# Mutating a nanobody against a cyanobacterial YlxR domain

The target was a YlxR domain-containing protein from Cyanophyceae.

Target sequence: MKTNYRRCLSCRRIAPKSEFLRIIRVHPSKTIQLDQGMGRSAYVCPCASCLKTAQHKNRLGRALKVKIPDDIYDQLWERVKNVS

Starting nanobody, numbered sequentially along the chain: QVQLVESGGGSVQAGGSLRLSCAASGYTSSIFRMAWFRQAPGKGDERVAVIYTIFDVENYADSVKGRFTISQDNAKNTVYLQMNSLKPEDTALYYCASKTYIGIGGYYKNWGQGTQVTVSS

All structures and changes in binding described here were predicted by computation, not measured.

## 1. Phe32Trp, Phe55Gln and Asn59Asp

Combining Phe32Trp in CDR1 with Phe55Gln and Asn59Asp in CDR2 was computed to be strongly unfavorable. In the starting nanobody, Phe32 lay against target Trp77, Glu78 and Lys81, Phe55 covered target Ala48, Trp77, Val80 and Lys81, and Asn59 touched target Gln55. The variant could not be placed reliably on the target. Polar glutamine may have suited the largely nonpolar patch poorly, but the start remained the working design without any one mutation being implicated.

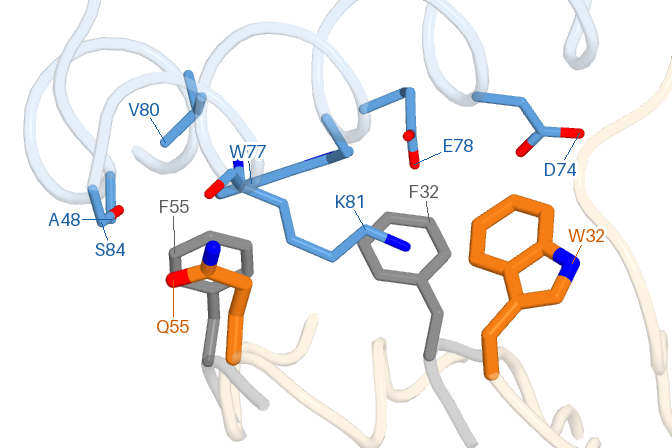
Phe55Gln and Phe32Trp near target Ala48, Trp77, Glu78, Val80 and Lys81, with old side chains gray, new ones orange and target residues blue. Dashes in these pictures mark polar contacts in a single prediction; some don't hold up in repeat predictions, and the text doesn't count them.

## 2. Phe32Gln, Phe55Met and Asn59His

Phe32Gln, Phe55Met and Asn59His together were also computed to be highly unfavorable. No dependable binding geometry emerged. Both aromatic rings beside target Trp77 had given way to flexible chains, which generally lose more freedom on binding, although the histidine could also have contributed.

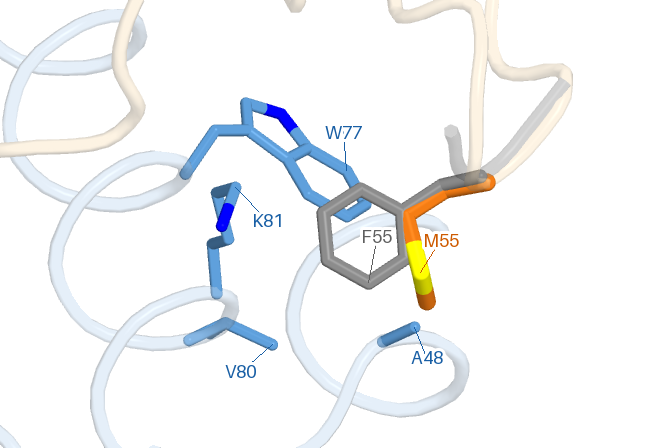
Phe55Met, overlaid on the earlier pose, with target Ala48, Trp77, Val80 and Lys81.

## 3. Phe32Ile, Phe55His and Tyr101Arg

The set of Phe32Ile, Phe55His and, in CDR3, Tyr101Arg was computed to be very unfavorable. All three original rings had rested against target Lys81, whose long hydrocarbon stem offers a packing surface. The variant's placement was uncertain, but arginine could have brought a repelling positive charge near that lysine, and histidine is smaller and more polar than phenylalanine.

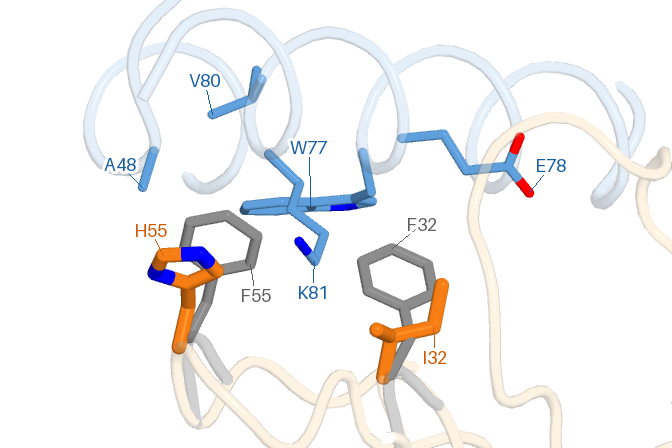
Phe55His and Phe32Ile, overlaid on the earlier pose, with target Ala48, Trp77, Glu78, Val80 and Lys81.

## 4. Asn59Arg and Tyr107Glu

Pairing Asn59Arg with Tyr107Glu in CDR3 was computed to be strongly unfavorable. Asn59 had sat against target Gln55, while Tyr107 had no persistent target contact. The predicted complex became unreliable even with both phenylalanines intact, and the original contacts did not reveal why.

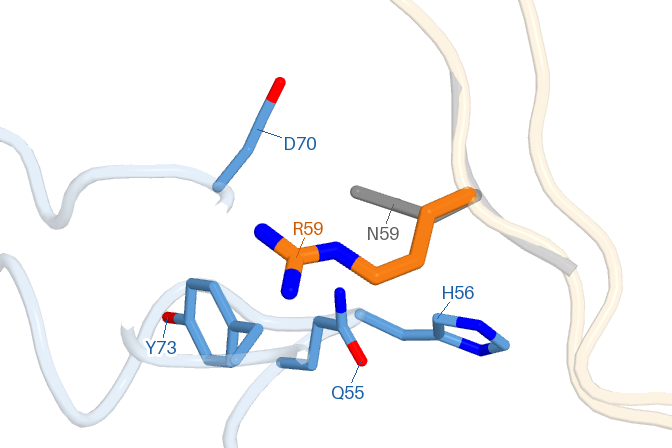
Asn59Arg, overlaid on the earlier pose, with target Gln55, His56, Asp70 and Tyr73.

## 5. Phe55Ile, Lys99Leu and Tyr107Ser

A large unfavorable change was computed for Phe55Ile with the CDR3 mutations Lys99Leu and Tyr107Ser. The variant had no trustworthy pose. Leucine could not reproduce the salt bridge from Lys99 to target Glu78, and branched isoleucine may have covered the target less fully than the flat ring of Phe55.

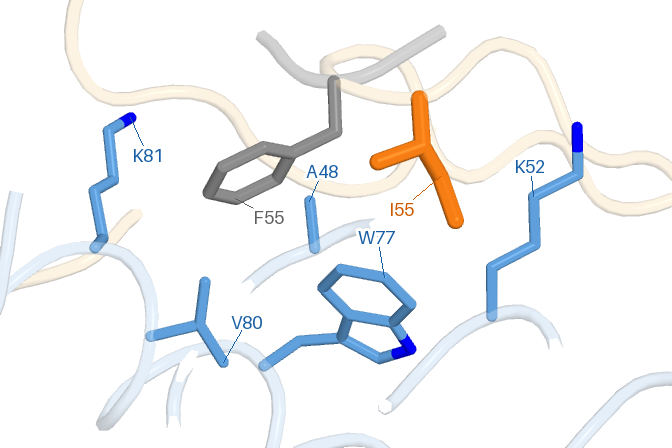
Phe55Ile with target Ala48, Lys52, Trp77, Val80 and Lys81.

## 6. Ile54Thr, Phe55Tyr and Tyr101Glu

Ile54Thr in CDR2, together with Phe55Tyr and Tyr101Glu, was computed to be highly unfavorable. Each original side chain had leaned on target Lys81, and each replacement was more polar. Lost nonpolar packing was a plausible cause, but the new arrangement was too uncertain to interpret.

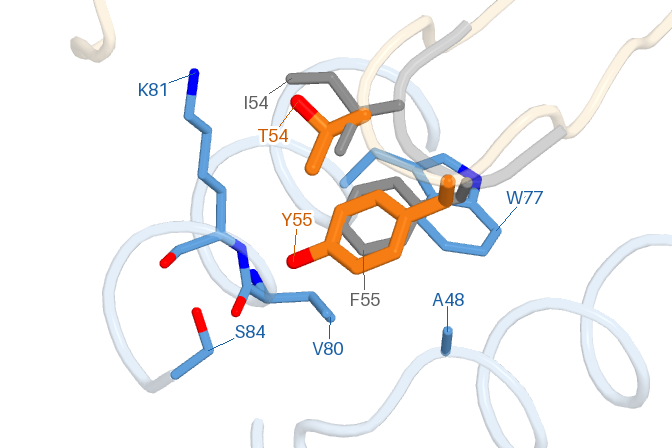
Phe55Tyr and Ile54Thr with target Ala48, Trp77, Val80, Lys81 and Ser84.

## 7. Phe32Tyr and Tyr52Thr

The outcome computed for Phe32Tyr plus Tyr52Thr was very unfavorable. Tyr52 in CDR2 had done two jobs, packing against target Asp74 and Trp77 and hydrogen-bonding to the aspartate. Threonine also carries a hydroxyl, but probably lacked the reach for either job. No convincing complex was found.

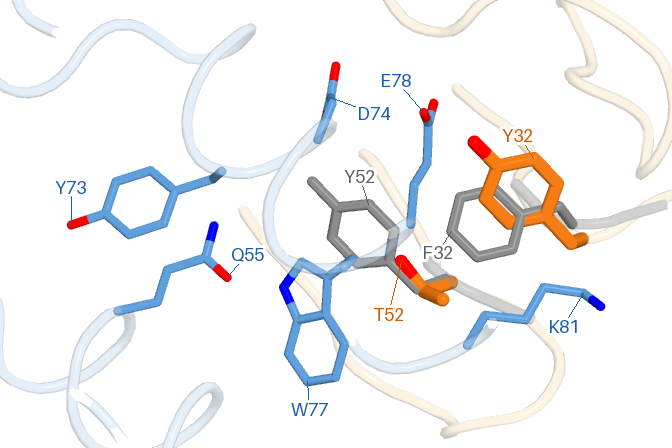
Phe32Tyr and Tyr52Thr, overlaid on the earlier pose, with target Gln55, Tyr73, Asp74, Trp77, Glu78 and Lys81.

## 8. Phe32Thr and Phe55Met

Phe32Thr and Phe55Met were jointly computed to be strongly unfavorable. As in variant 2, two rings that had contacted target Trp77 and Lys81 were removed, and the pose became uncertain. Asn59 was untouched this time, so replacing the phenylalanines in this way was enough.

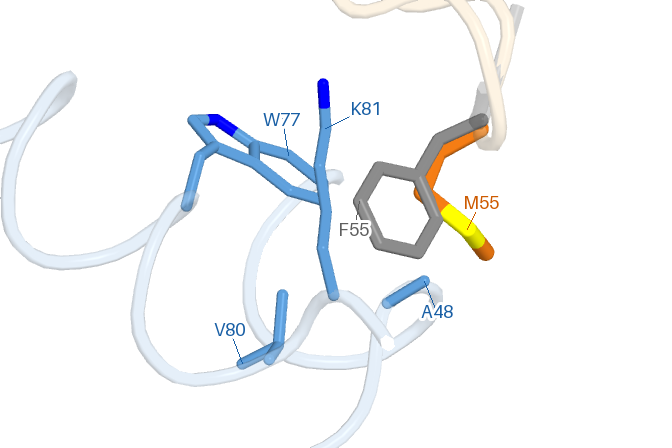
Phe55Met with target Ala48, Trp77, Val80 and Lys81.

## 9. Phe32Tyr and Val57Asp

With Phe32Tyr and Val57Asp, the computed change was large and unfavorable. Val57 in CDR2 had nestled against target Lys52 and Trp77. Aspartate might have paired with the lysine, but burying a charge beside tryptophan is costly. Without a reliable pose, that cost could not be distinguished from an effect of Tyr32.

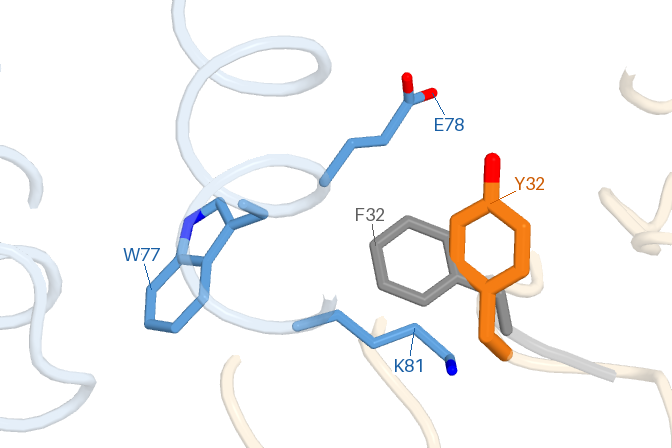
Phe32Tyr, overlaid on the earlier pose, with target Trp77, Glu78 and Lys81.

## 10. Phe32Leu and Ile104Pro

Phe32Leu with Ile104Pro in CDR3 was computed to be favorable. Leu32 kept the packing on target Trp77 and Glu78 but no longer reached Lys81, and neither residue at binder position 104 made a lasting contact.

Nearby, binder Lys99 exchanged its salt bridge to target Glu78 for bridges to Asp71 and Asp74, and packed against the latter. Binder Arg33 stopped packing on target Asp74, though their salt bridge survived, and binder Tyr101 left target Lys81. The smaller leucine or the stiffer proline may have let CDR3 settle differently. Both mutations entered the working design.

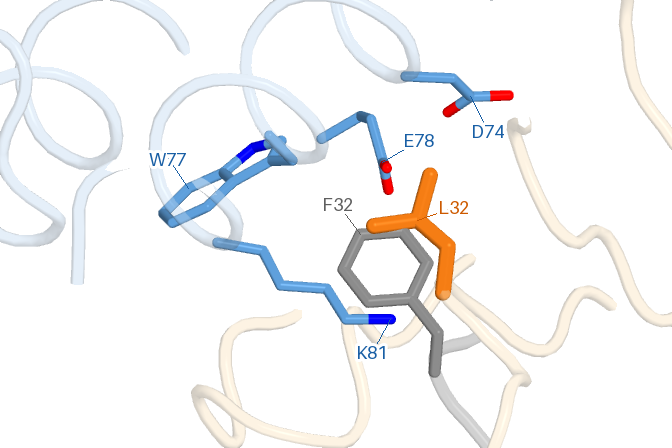
Phe32Leu with target Asp74, Trp77, Glu78 and Lys81.

## 11. Ile54Leu and Val57Arg

Adding Ile54Leu and Val57Arg was computed to be highly unfavorable. Ile54 had packed on target Lys81 and Val57 on target Lys52 and Trp77, whereas the variant could not be positioned with confidence. A long, positive arginine beside the target's Lys52 seemed the likelier problem, though it was not tested alone.

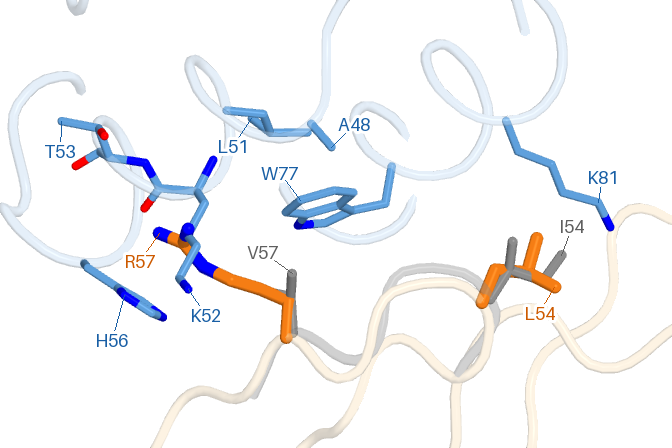
Val57Arg and Ile54Leu, overlaid on the earlier pose, with target Ala48, Lys52, His56, Trp77 and Lys81.

## 12. Leu32Glu and Tyr107Trp

Leu32Glu and Tyr107Trp were computed to be unfavorable as a pair. Glu32 packed against target Lys81 and formed a salt bridge with it, but gave up leucine's packing and sat close to the like-charged target Glu78. Trp107 lost tyrosine's faint contact with target Asp71.

Binder Lys99 swung back from target Asp71 and Asp74 to Glu78, while binder Arg33 also bridged to Glu78 and packed on Asp74 again. The new ion pairs apparently did not repay the repulsion and lost contacts.

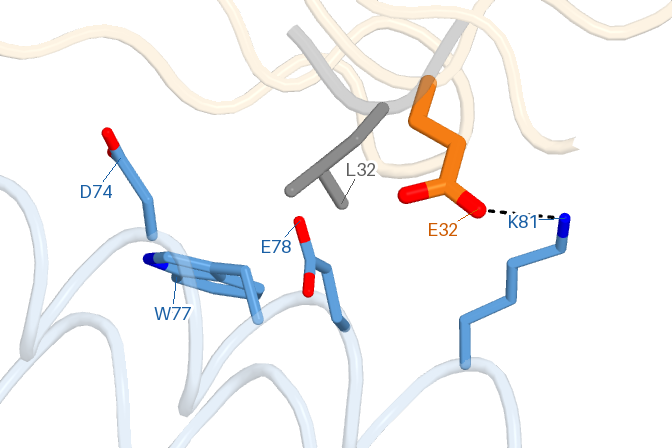
Leu32Glu with target Asp74, Trp77, Glu78 and Lys81.

## 13. Arg33Ser, Glu58Thr and Tyr101Arg

Together, Arg33Ser, Glu58Thr and Tyr101Arg were computed to be strongly unfavorable. Ser33 in CDR1 lost arginine's salt bridge to target Asp74. Thr58 in CDR2 only grazed target His56, where Glu58 had made a backbone hydrogen bond. Arg101 found no steady partner, whereas tyrosine had by then been resting on target Glu78. These uncompensated losses probably added up.

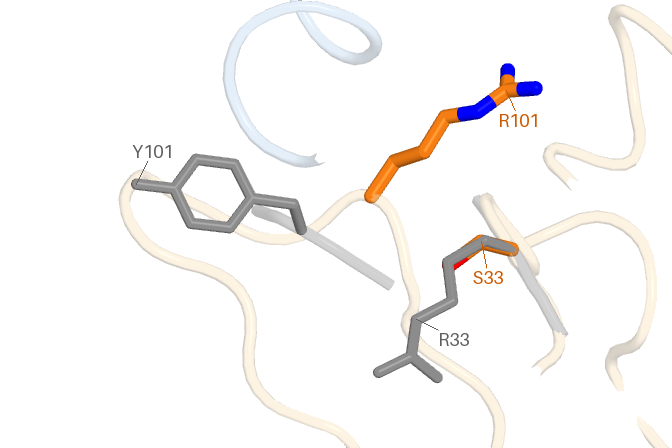
Tyr101Arg and Arg33Ser, with the old binder overlaid on the new pose and no target residue near enough to be drawn.

## 14. Ile54Glu and Tyr108Glu

A favorable change was computed for Ile54Glu with Tyr108Glu. Ile54 had only packed against target Lys81, whereas Glu54 formed a salt bridge with it, a natural use of the lysine's charged tip. Position 108 in CDR3 had no persistent contact before or after. The bridge was the likelier explanation, though not an isolated one, and the working design took both glutamates.

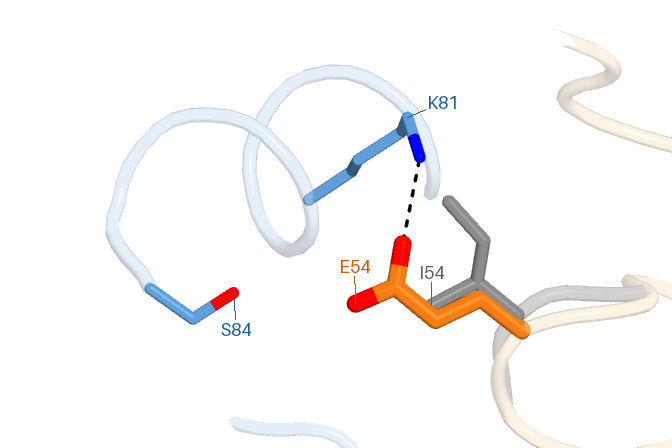
Ile54Glu with target Lys81 and Ser84.

## 15. Arg33Thr, Tyr101Ser and Tyr107Leu

The combination of Arg33Thr, Tyr101Ser and Tyr107Leu was computed to be favorable. In the working design, Tyr101 had packed on target Glu78 and Asn82, and Tyr107 had both packed on Glu78 and hydrogen-bonded to it. Now Ser101 supplied a hydrogen bond to that glutamate and Leu107 the packing, while binder Tyr52 gained a hydrogen bond to target Gln55.

Thr33 only brushed target Asp74, so arginine's salt bridge was dispensable here, perhaps because binder Arg47 and Lys99 still paired with that aspartate. Smaller side chains may have allowed a better fit. All three were carried forward.

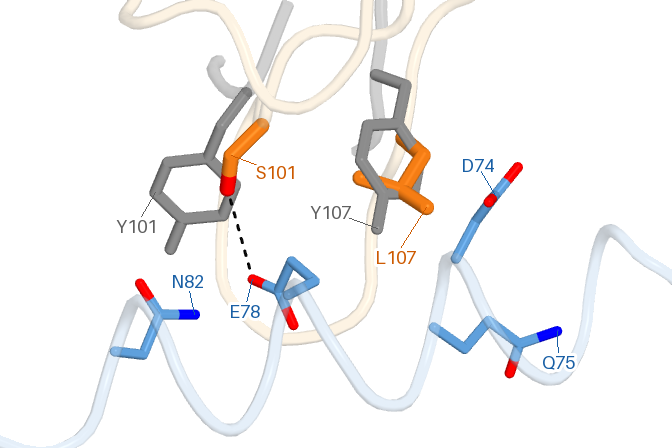
Tyr107Leu and Tyr101Ser with target Asp74, Gln75, Glu78 and Asn82.

## 16. Leu32Arg and Leu107Asn

Leu32Arg plus Leu107Asn was computed to be very unfavorable. Arg32 made no steady contact where leucine had packed on target Trp77 and Glu78, and Asn107 traded packing on that glutamate for a hydrogen bond. Target Lys81 also lost its salt bridge to binder Glu54 and its packing with binder Phe55, possibly because the arginine repelled it.

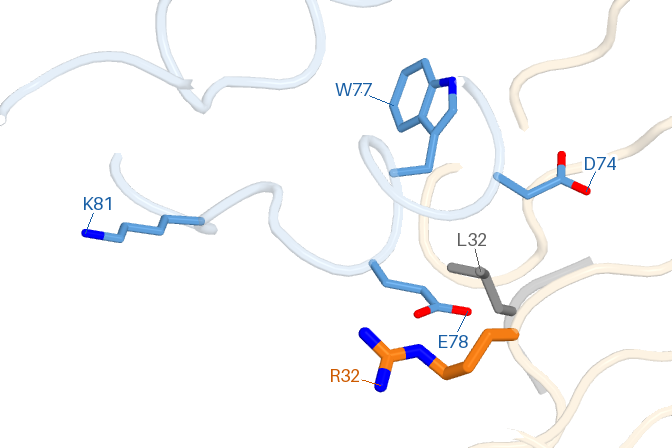
Leu32Arg with target Asp74, Trp77, Glu78 and Lys81.

## 17. Tyr52Trp and Asn59Gln

For Tyr52Trp with Asn59Gln, the computed effect was strongly unfavorable. Trp52 packed on target Gln55, Tyr73 and Trp77 and kept a hydrogen bond to Asp74, but lost tyrosine's packing on Asp74 and its bond to Gln55. Gln59 hydrogen-bonded to target Gln55, which asparagine had merely touched.

Elsewhere, the backbone bond from binder Glu58 to target His56 vanished, as did the bridge from binder Lys99 to target Asp71. The larger side chains may have nudged the nanobody out of alignment.

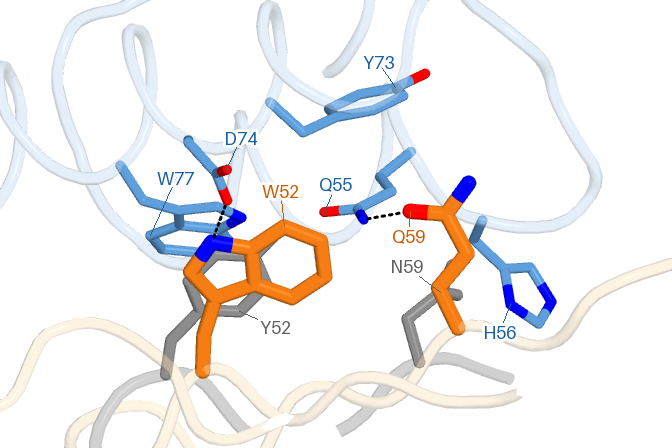
Tyr52Trp and Asn59Gln with target Gln55, His56, Tyr73, Asp74 and Trp77.

## 18. Tyr52Asn and Gly103Ala

Tyr52Asn and Gly103Ala were computed to be highly unfavorable in combination. No reliable pose remained. Asparagine was probably too short to replace tyrosine's contacts with target Gln55, Asp74 and Trp77. Gly103 had only skimmed target Glu78, but alanine could have restricted the CDR3 backbone.

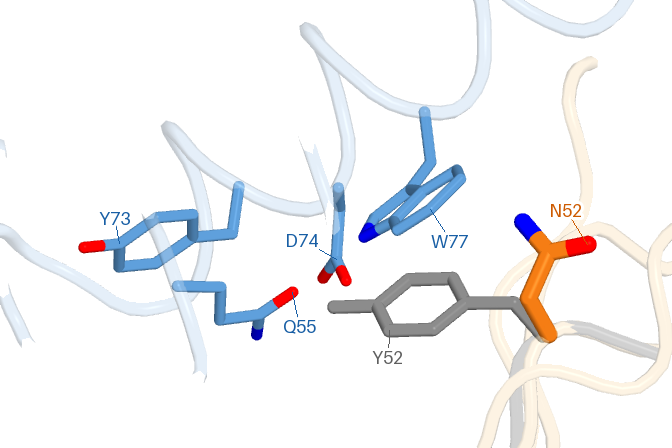
Tyr52Asn with target Gln55, Tyr73, Asp74 and Trp77.

## 19. Glu54Ala and Lys99Leu

Glu54Ala with Lys99Leu was computed to be unfavorable. Ala54 still touched target Lys81 and Leu99 still packed on target Asp74, but the salt bridges to Lys81, Asp71 and Asp74 were gone. Binder Leu32 also left target Trp77, and binder Ser101 lost its bond to target Glu78. Packing alone apparently could not replace the paired charges.

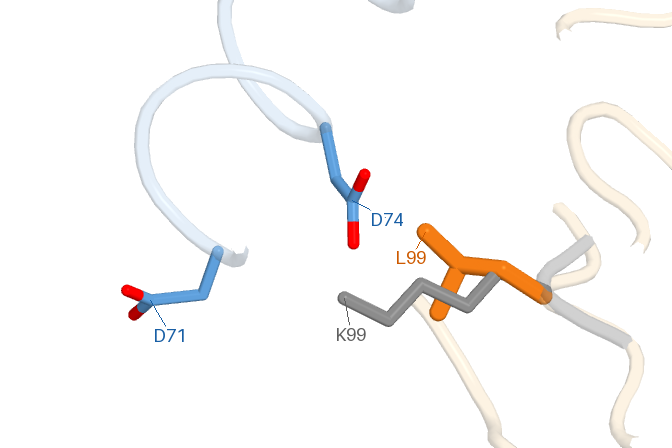
Lys99Leu with target Asp71 and Asp74.

## What the predictions favored against this target

The best design was variant 15, carrying Phe32Leu, Arg33Thr, Ile54Glu, Tyr101Ser, Ile104Pro, Tyr107Leu and Tyr108Glu. It was computed to be far more favorable than the start, with a confidently modelled interface.

Final sequence: QVQLVESGGGSVQAGGSLRLSCAASGYTSSILTMAWFRQAPGKGDERVAVIYTEFDVENYADSVKGRFTISQDNAKNTVYLQMNSLKPEDTALYYCASKTSIGPGGLEKNWGQGTQVTVSS

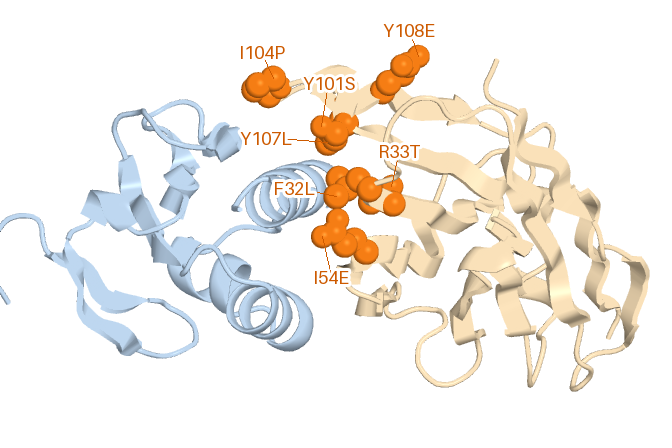
The whole final complex, with the target pale blue, the binder pale orange and the side chains that differ from the start as orange spheres.

The predictions favored nonpolar cover for the helical surface around target Trp77, supplied by binder Leu32, Tyr52, Phe55 and Val57. Tyr52 also hydrogen-bonded to target Gln55 and Asp74, next to the contact of binder Asn59 with Gln55 and the backbone bond from binder Glu58 to target His56.

Around this core, they favored matched charges and hydrogen-bond partners. Framework Arg47 bridged to target Asp70 and Asp74, and binder Lys99 to target Asp71 and Asp74. Target Lys81 took a salt bridge from binder Glu54 and a hydrogen bond from binder Ser30. Target Glu78 was served by a small donor, binder Ser101, and by packing from binder Leu107.

The predictions argued against either charge at binder positions 32 and 57, against replacing Tyr52, Phe55 or Asn59, and against removing the positive charge of Lys99. Because every variant combined mutations, these preferences were inferences, but new polar contacts repeatedly failed to help when they came with the loss of established packing or bonds.